Student: How does a small protein grip a surface that mixes positively charged arginines with exposed greasy side chains? That is the problem posed by this site on a peptidase M23 domain-containing protein from Actinomycetes.

The target is: MPLTLLLSILLALPVPHFGWPVDSARVVRRFDPPPQRWLPGHRGVDLSAPPGAVVRAAGAGTVVFVGTVAGNGVVSVSHAGGLRTTYQPVLARVTRGDHVAAGDELGLLAAGHPGCPTPACLHWGLRRGDVYLDPLALLGLGRVRLLPVERRGQR

The starting minibinder is: MSEKYEKELEEIAEQATSQEELEELADAYIDLKGGDVIMTKEEYEDDLNRYEFDENGKAVEREDR

The predicted pose of the binder on its target:
Amino acid sequence: MPLTLLLSILLALPVPHFGWPVDSARVVRRFDPPPQRWLPGHRGVDLSAPPGAVVRAAGAGTVVFVGTVAGNGVVSVSHAGGLRTTYQPVLARVTRGDHVAAGDELGLLAAGHPGCPTPACLHWGLRRGDVYLDPLALLGLGRVRLLPVERRGQR
Amino acid sequence: MSEKYEKELEEIAEQATSQEELEELADAYIDLKGGDVIMTKEEYEDDLNRYEFDENGKAVEREDR
């Protein structure tokens, strides 16, 4: 093989790319993690989209879970850097072990996500290990820290 | 909440192949239910510790439970 081909492969590998998991997404509920793991919170974001919209892998990876929770289809994808994304409610079109590129179809968005102000919302989660993270950060849209780390607590 | 959540946890455990997956699915259930499911720390930990995984990645209920 020519050295040029090997060099091209090496240059492409270190830059992960993430995109929106649904077309024309509108954020209707933001990331709001619980103060303790056993408490309620919002461990991802909710994106409104039409029922039946194509749900796509936000980044390249391997499908590591396809199943149901409370009757809702759930898909999880493992990515480089120990990152894992989760998509629900989805009528899955993939199986565990499938390799996907960013933008590849995972399935179709199901209606009826509780608390959704529109007929369908995708709950999109991001995790590294046991730590939940704001998935909008993958897109460069996460919250920016506006205050010093060490605040004097005058509220 | 105990009987309904217990049945859902069993269905989640049948699908999980590791403790990490079991935790993720349980957390997904809590998020899905919002404020309708509220647990204590002890209940959460007891539910997640109910299962162990065999060499094939299948969840089995702990005998000492």
């Amino acid at each position: 093989m020519p050295l040029t081909l090997l060099l091209s492969i090496l240059l492409a590998l270190p830059v992960p790319h993430f995109g929106w998991p649904v077309d024309s997404a509108r954020v209707v509920r933001r990331f709001d993690p619980p103060p303790q793991r056993w408490l309620p919170g919002h461990r991802g974001v909710d994106l409104s989209a039409p029922p039946g919209a194509v749900v796509r892998a936000a980044g390249a990876g391997t499908v590591v879970f396809v199943g149901t929770v409370a009757g809702n289809g759930v898909v999880s994808v493992s990515h480089a850097g120990g990152l894992r994304t989760t998509y629900q409610p989805v009528l899955a079109r993939v199986t565990r072990g499938d390799h996907v590129a960013a933008g590849d179809e995972l399935g179709l968005l199901a209606a009826g996500h509780p608390g959704c102000p529109t007929p369908a919302c995708l709950h999109w989660g991001l995790r590294r290990g046991d730590v939940y993270l704001d998935p909008l950060a993958l897109l460069g849209l996460g919250r920016v820290r506006l205050l010093p780390v060490e605040r004097r607590g005058q509220r | 909440m105990s009987e309904k959540y217990e049945k859902e946890l069993e269905e989640i455990a049948e699908q999980a192949t590791s403790q990490e997956e079991l935790e993720e699915l349980a957390d997904a259930y809590i998020d899905l239910k919002g404020g309708d499911v509220i647990m204590t720390k002890e209940e959460y930990e007891d539910d997640l510790n109910r299962y162990e995984f065999d060499e094939n990645g299948k969840a089995v209920e702990r005998e000492d439970r």

Tutor: It has to match both charge and shape. None of these binders has been made or assayed, so all structures and outcomes are predictions.

Student: The first trial puts lysine in place of binder Glu23, which pairs with target Arg37 and Arg127, and glycine in place of Asp31, which holds target Arg43 by side chain and backbone. Would that hurt binding?

Tutor: Yes, it's predicted to hurt, and no reliable bound arrangement emerges. Removing acids that face arginines is the likely cause, though the two effects can't be separated.

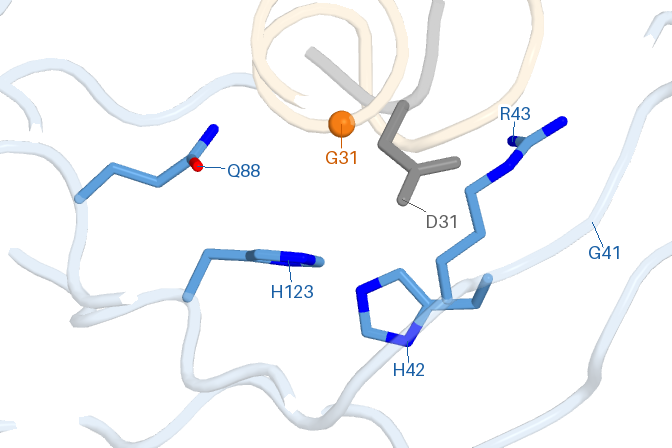
Glycine (orange) in place of binder Asp31 (gray), with target residues including Gly41, His42 and Arg43 in blue. Dashes in these pictures mark polar contacts in a single prediction; the text counts only contacts that most of the models share.

Student: Binder Glu8 touches target Ala70 and hydrogen-bonds to its backbone. If I introduce tryptophan in place of Glu8, does binding go down?

Tutor: No, predicted binding holds about steady. The tryptophan finds no lasting partner, and a few contacts change elsewhere. That hydrogen bond seems dispensable.

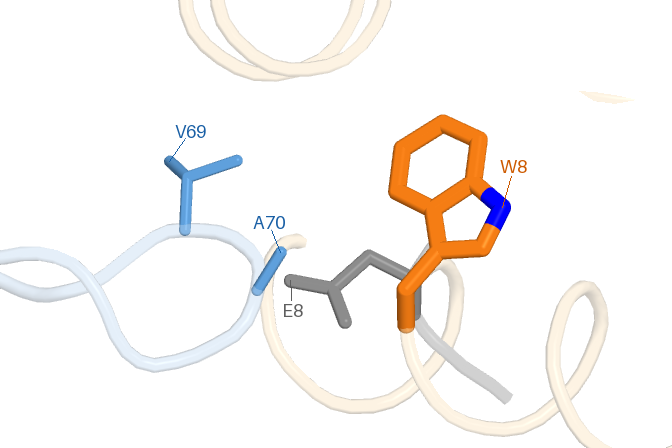
Tryptophan in place of Glu8, with target Val69 and Ala70.

Student: Next come aspartate in place of Glu8, threonine in place of Ile12, tyrosine in place of Gly34 and isoleucine in place of Tyr44. Ile12 and Gly34 graze target Val69 and Pro40 respectively, while Tyr44 lies against target Arg37 and Trp38. Is binding lower or higher?

Tutor: Far lower, by prediction. With four mutations and no trustworthy structure, no single one can be blamed.

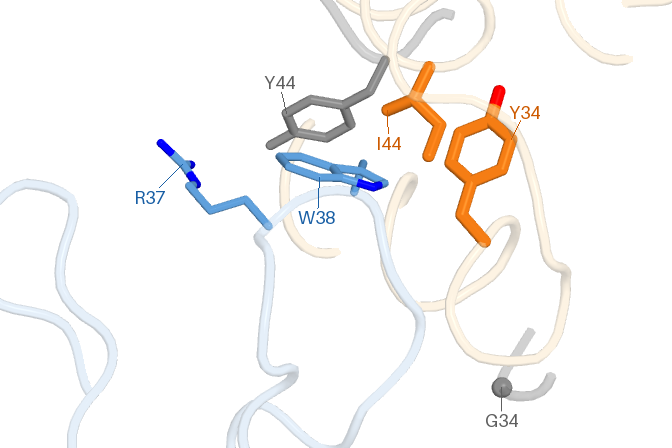
Isoleucine in place of Tyr44 and tyrosine in place of Gly34, overlaid on the earlier pose, with target Arg37 and Trp38.

Student: Binder Glu24 forms a salt bridge with target Arg84 and a hydrogen bond with Thr86. Evaluate isoleucine in place of Glu24: better binder, worse or equivalent?

Tutor: A better predicted binder, and it becomes the current lead. Ile24 rests against target Arg84 and Arg127, while binder Glu20 picks up a salt bridge to Arg84. Arginine has a hydrocarbon stem, so a nonpolar neighbor may suit it while another residue answers the charge.

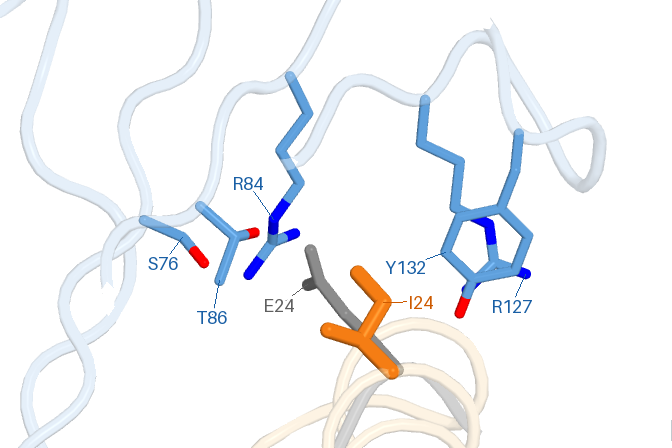
Isoleucine in place of Glu24, with target Arg84, Thr86 and Arg127.

Student: Binder Thr17 hydrogen-bonds to target Arg96, and Asp27 engages target Arg43 and Tyr132. Would it hurt to put serine in place of Thr17, glutamine in place of Asp27, alanine in place of Gly34 and glutamate in place of Tyr44?

Tutor: Yes, it's predicted to hurt badly, leaving the binder's placement uncertain. Losing Asp27's charge or Tyr44's ring could each contribute.

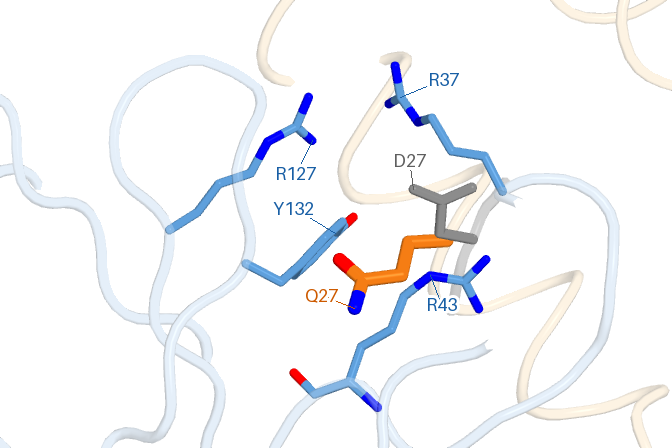
Glutamine in place of Asp27, overlaid on the earlier pose, with target Arg37, Arg43, Arg127 and Tyr132.

Student: Binder Leu25 sits against target Phe65 and Val69. If I introduce arginine in place of Leu25 and valine in place of Tyr44, does binding go down?

Tutor: Yes, predicted binding drops. Arg25 keeps both neighbors and bonds to the target's Thr68 backbone, but Val44 only brushes target Trp38. The binder shifts, and its Glu8 and Gln15 lose their hydrogen bonds. Either mutation might be responsible.

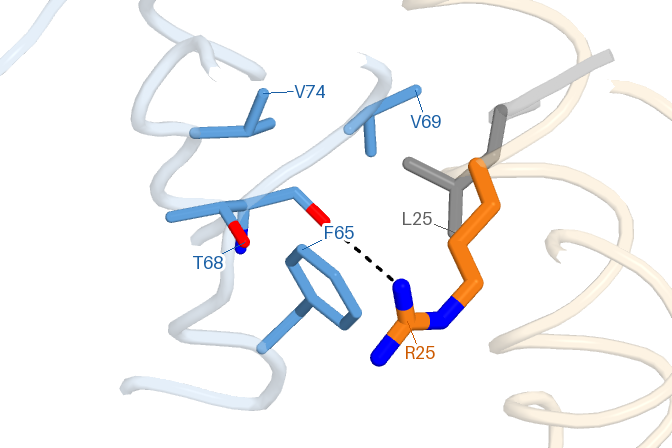
Arginine in place of Leu25, with target Phe65, Thr68 and Val69.

Student: Is binding lower or higher with only isoleucine in place of Tyr44, the residue against target Arg37 and Trp38?

Tutor: Far lower in the prediction, with no dependable docking, and here one mutation accounts for it. A broad aromatic ring can lie against both arginine and tryptophan, which a shorter, branched side chain probably cannot match.

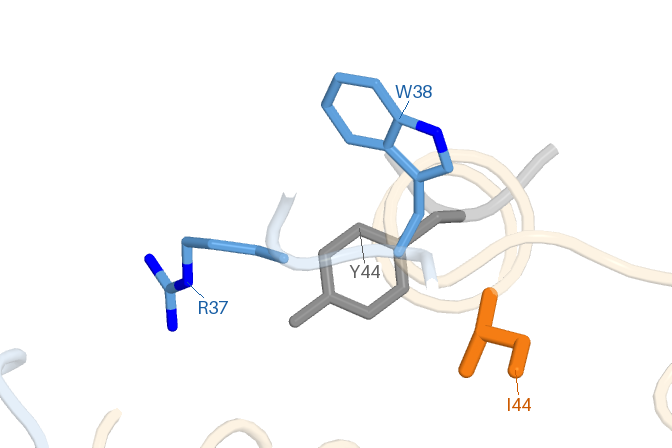
Isoleucine in place of Tyr44, overlaid on the earlier pose, with target Arg37 and Trp38.

Student: Binder Ala28 scarcely reaches target Gln88. Evaluate methionine in place of Ala28: better, worse or equivalent?

Tutor: Better, as modelled, so it joins Ile24 in the current lead. Met28 meets target Val69, Val74 and Gln88, apparently filling a partly greasy space that alanine leaves empty.

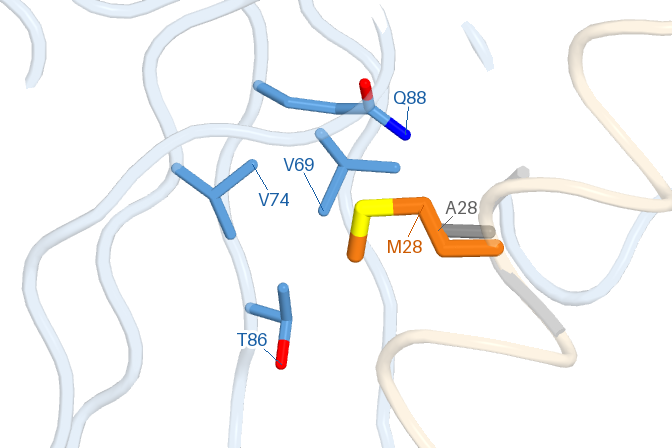
Methionine in place of Ala28, with target Val69, Val74 and Gln88.

Student: Now take lysine in place of Glu10, aspartate in place of Glu20, alanine in place of Ile24 and isoleucine in place of Ala26. Glu10 and Ala26 have no regular target partner, Glu20 now skims target Arg127 and Gly129, and Ile24 leans on target Arg84 and Arg127. Would that hurt?

Tutor: No, it's expected to help, and all four enter the current lead. Asp20 makes a backbone hydrogen bond to target Arg127, which Ala24 still touches, and binder Ile30 gains target Trp38. Smaller side chains may let the helix settle closer, but the gain belongs to the group.

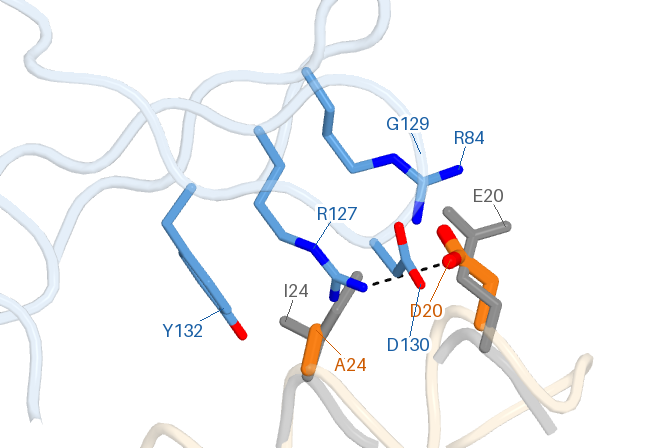
Alanine in place of Ile24 and aspartate in place of Glu20, with target Arg84, Arg127 and Gly129.

Student: Binder Glu61 makes no persistent contact with the target. If I introduce leucine in place of Glu61, does binding go down?

Tutor: No, computed binding stays about level. Leucine finds no partner either, presumably because this strand position lies outside the interface.

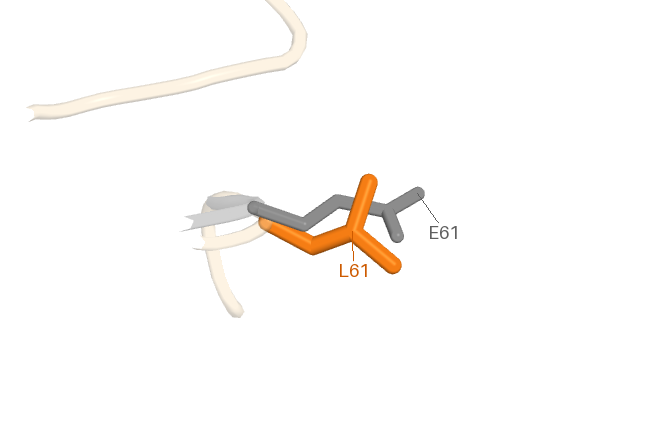
Leucine in place of Glu61, with no target residue near enough to draw.

Student: Is binding lower or higher with leucine in place of Met28, which meets target Val69, Val74 and Gln88?

Tutor: Neither; it's predicted to be essentially the same, and Met28 stays. Leucine reaches the same residues, although some contacts lapse elsewhere. Nonpolar bulk seems to matter more here than exact shape.

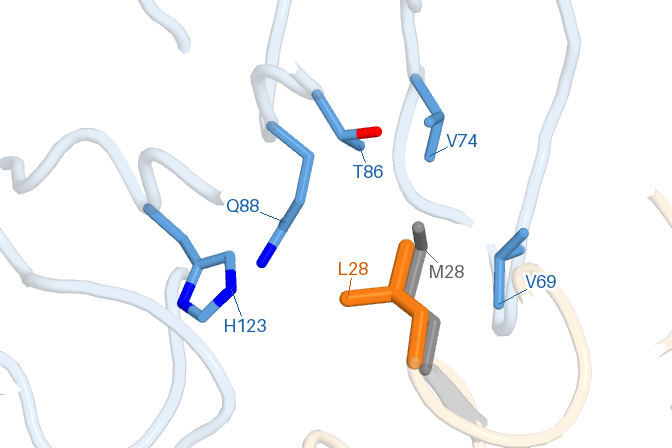
Leucine in place of Met28, with target Val69, Val74 and Gln88.

Student: Binder Gln15 touches target Phe65 and bonds to the Thr68 backbone, while Glu21 pairs with target Arg96. Evaluate glutamate in place of Gln15, methionine in place of Glu21, valine in place of Ala24 and isoleucine in place of Tyr44.

Tutor: A far worse predicted binder, sitting in a shifted position. Glu15 keeps the hydrogen bond but loses Phe65, Met21 trades its salt bridge for contact with target Phe65, Ser76 and Arg84, and Val24 stays against target Arg127. Ile44 retains only target Trp38. Given its effect alone, it is a likely contributor.

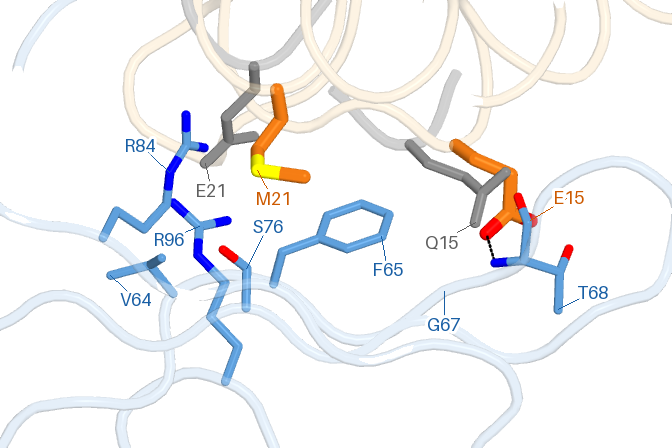
Glutamate in place of Gln15 and methionine in place of Glu21, with target Phe65, Thr68, Arg84 and Arg96.

Student: Binder Asp20 and Ala24 contact target Arg127, Ile30 nestles against target Trp38 and Pro40, and Thr40 grazes that tryptophan. Would it hurt to put glutamate in place of Asp20, methionine in place of Ala24, methionine in place of Ile30 and serine in place of Thr40?

Tutor: Yes, it's predicted to hurt. Glu20 loses the backbone hydrogen bond, Met30 loses target Pro40, and binder Asp27 loses its salt bridge to target Arg43. Met24 and Ser40 keep the old contacts. The longer side chains may fit less snugly.

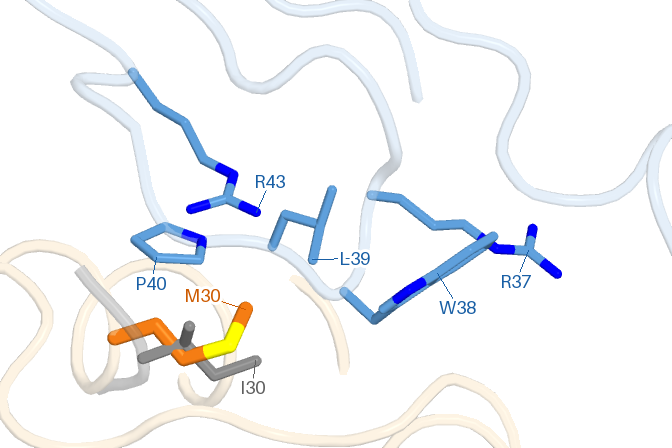
Methionine in place of Ile30, with target Trp38, Pro40 and Arg43.

Student: Binder Tyr29 covers target Val69 and Ala70, and Met39 brushes target Trp38 and Leu39. If I introduce arginine in place of Ala24, lysine in place of Tyr29, phenylalanine in place of Met39 and glutamate in place of Tyr44, does binding go down?

Tutor: Yes, predicted binding drops sharply, and no convincing complex forms. Losing both tyrosines and adding positive charge beside target Arg127 are plausible causes.

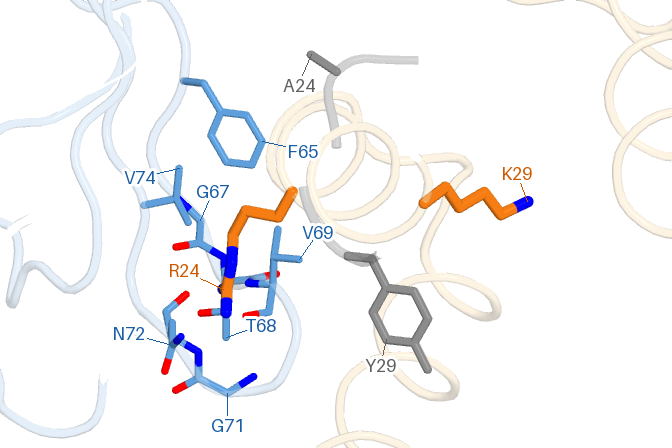
Arginine in place of Ala24 and lysine in place of Tyr29, overlaid on the earlier pose, with target Phe65, Val69 and Val74.

Student: Binder Ile12 only skims target Val69, and Asp47 has no stable target partner. Is binding lower or higher with alanine in place of Ile12 and glutamine in place of Asp47?

Tutor: Higher, by prediction, and the current lead takes both. Ala12 now sits against Val69, while binder Leu25 loses that contact. A smaller side chain may let the first helix approach, but the contacts don't clearly explain the gain, and neither mutation appears alone.

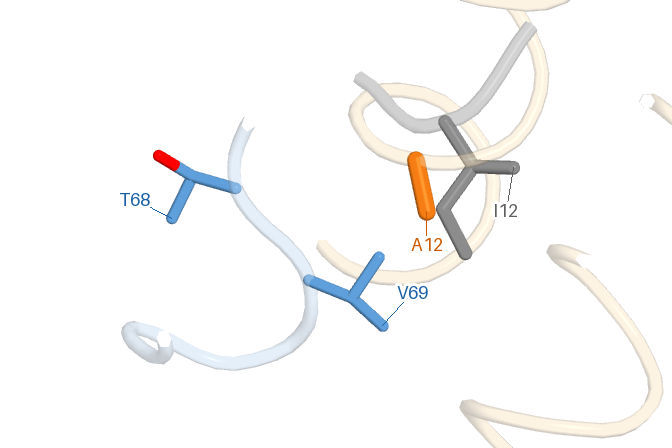
Alanine in place of Ile12, with target Thr68 and Val69.

Student: Evaluate tyrosine in place of Gln15, which contacts target Phe65 and the Thr68 backbone: better, worse or equivalent?

Tutor: Worse, as modelled. Tyr15 spreads over target Phe65, Gly67 and Thr68 and makes a backbone hydrogen bond to Arg96. However, the bond to Thr68 disappears, and binder Leu32 leaves target Val69. The added surface may not repay those losses.

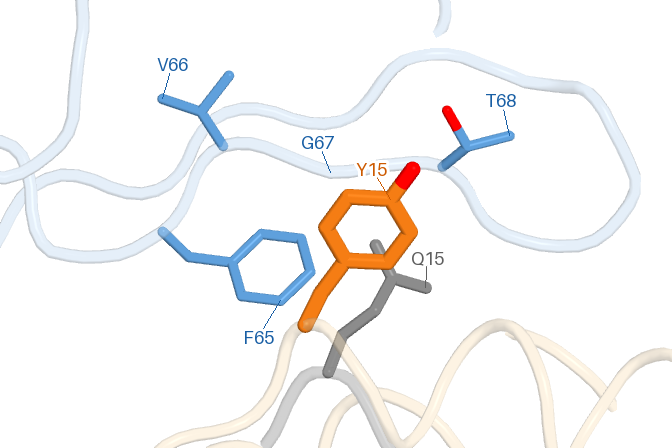
Tyrosine in place of Gln15, with target Phe65, Gly67 and Thr68.

Student: Which design comes out best overall?

Tutor: The current lead, carrying Lys10, Ala12, Asp20, Ala24, Ile26, Met28 and Gln47. It is predicted to bind far better than the start, with a confidently modelled interface.

Its sequence is: MSEKYEKELKEAAEQATSQDELEALIDMYIDLKGGDVIMTKEEYEDQLNRYEFDENGKAVEREDR

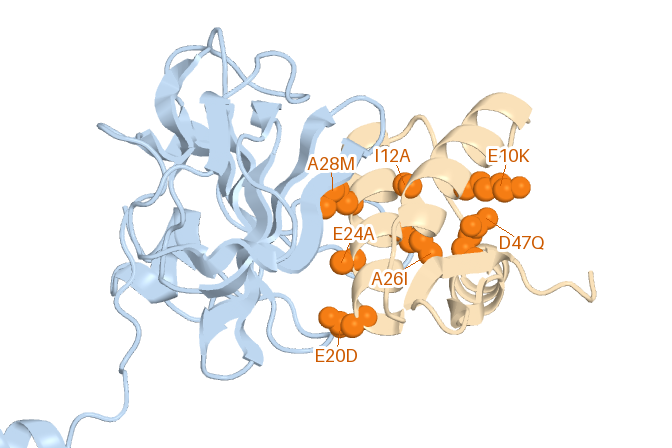
The final complex, with the target pale blue, the binder pale orange and side chains that differ from the start as orange spheres.

Student: So what does this target want from a binder?

Tutor: The predictions favor an acidic second helix, with binder Asp20, Glu21 and Glu23 facing target Arg84 and Arg127, and binder Asp27 and Asp31 facing target Arg43. They also favor nonpolar cover from binder Leu25, Tyr29, Ile30 and Leu32, although the evidence for both sets comes from contacts and grouped mutations.

Single mutations give the clearest guidance. In the binder, they favor tyrosine at 44 against target Arg37 and Trp38, methionine or leucine at 28 against target Val69 and Val74, and glutamine over tyrosine at 15. At 24, isoleucine beats glutamate, and the best design has alanine both there and at 12. The predictions argue against giving up the ring at 44 and, less directly, against removing the acids that face target Arg43 or placing positive charges opposite the target's arginines.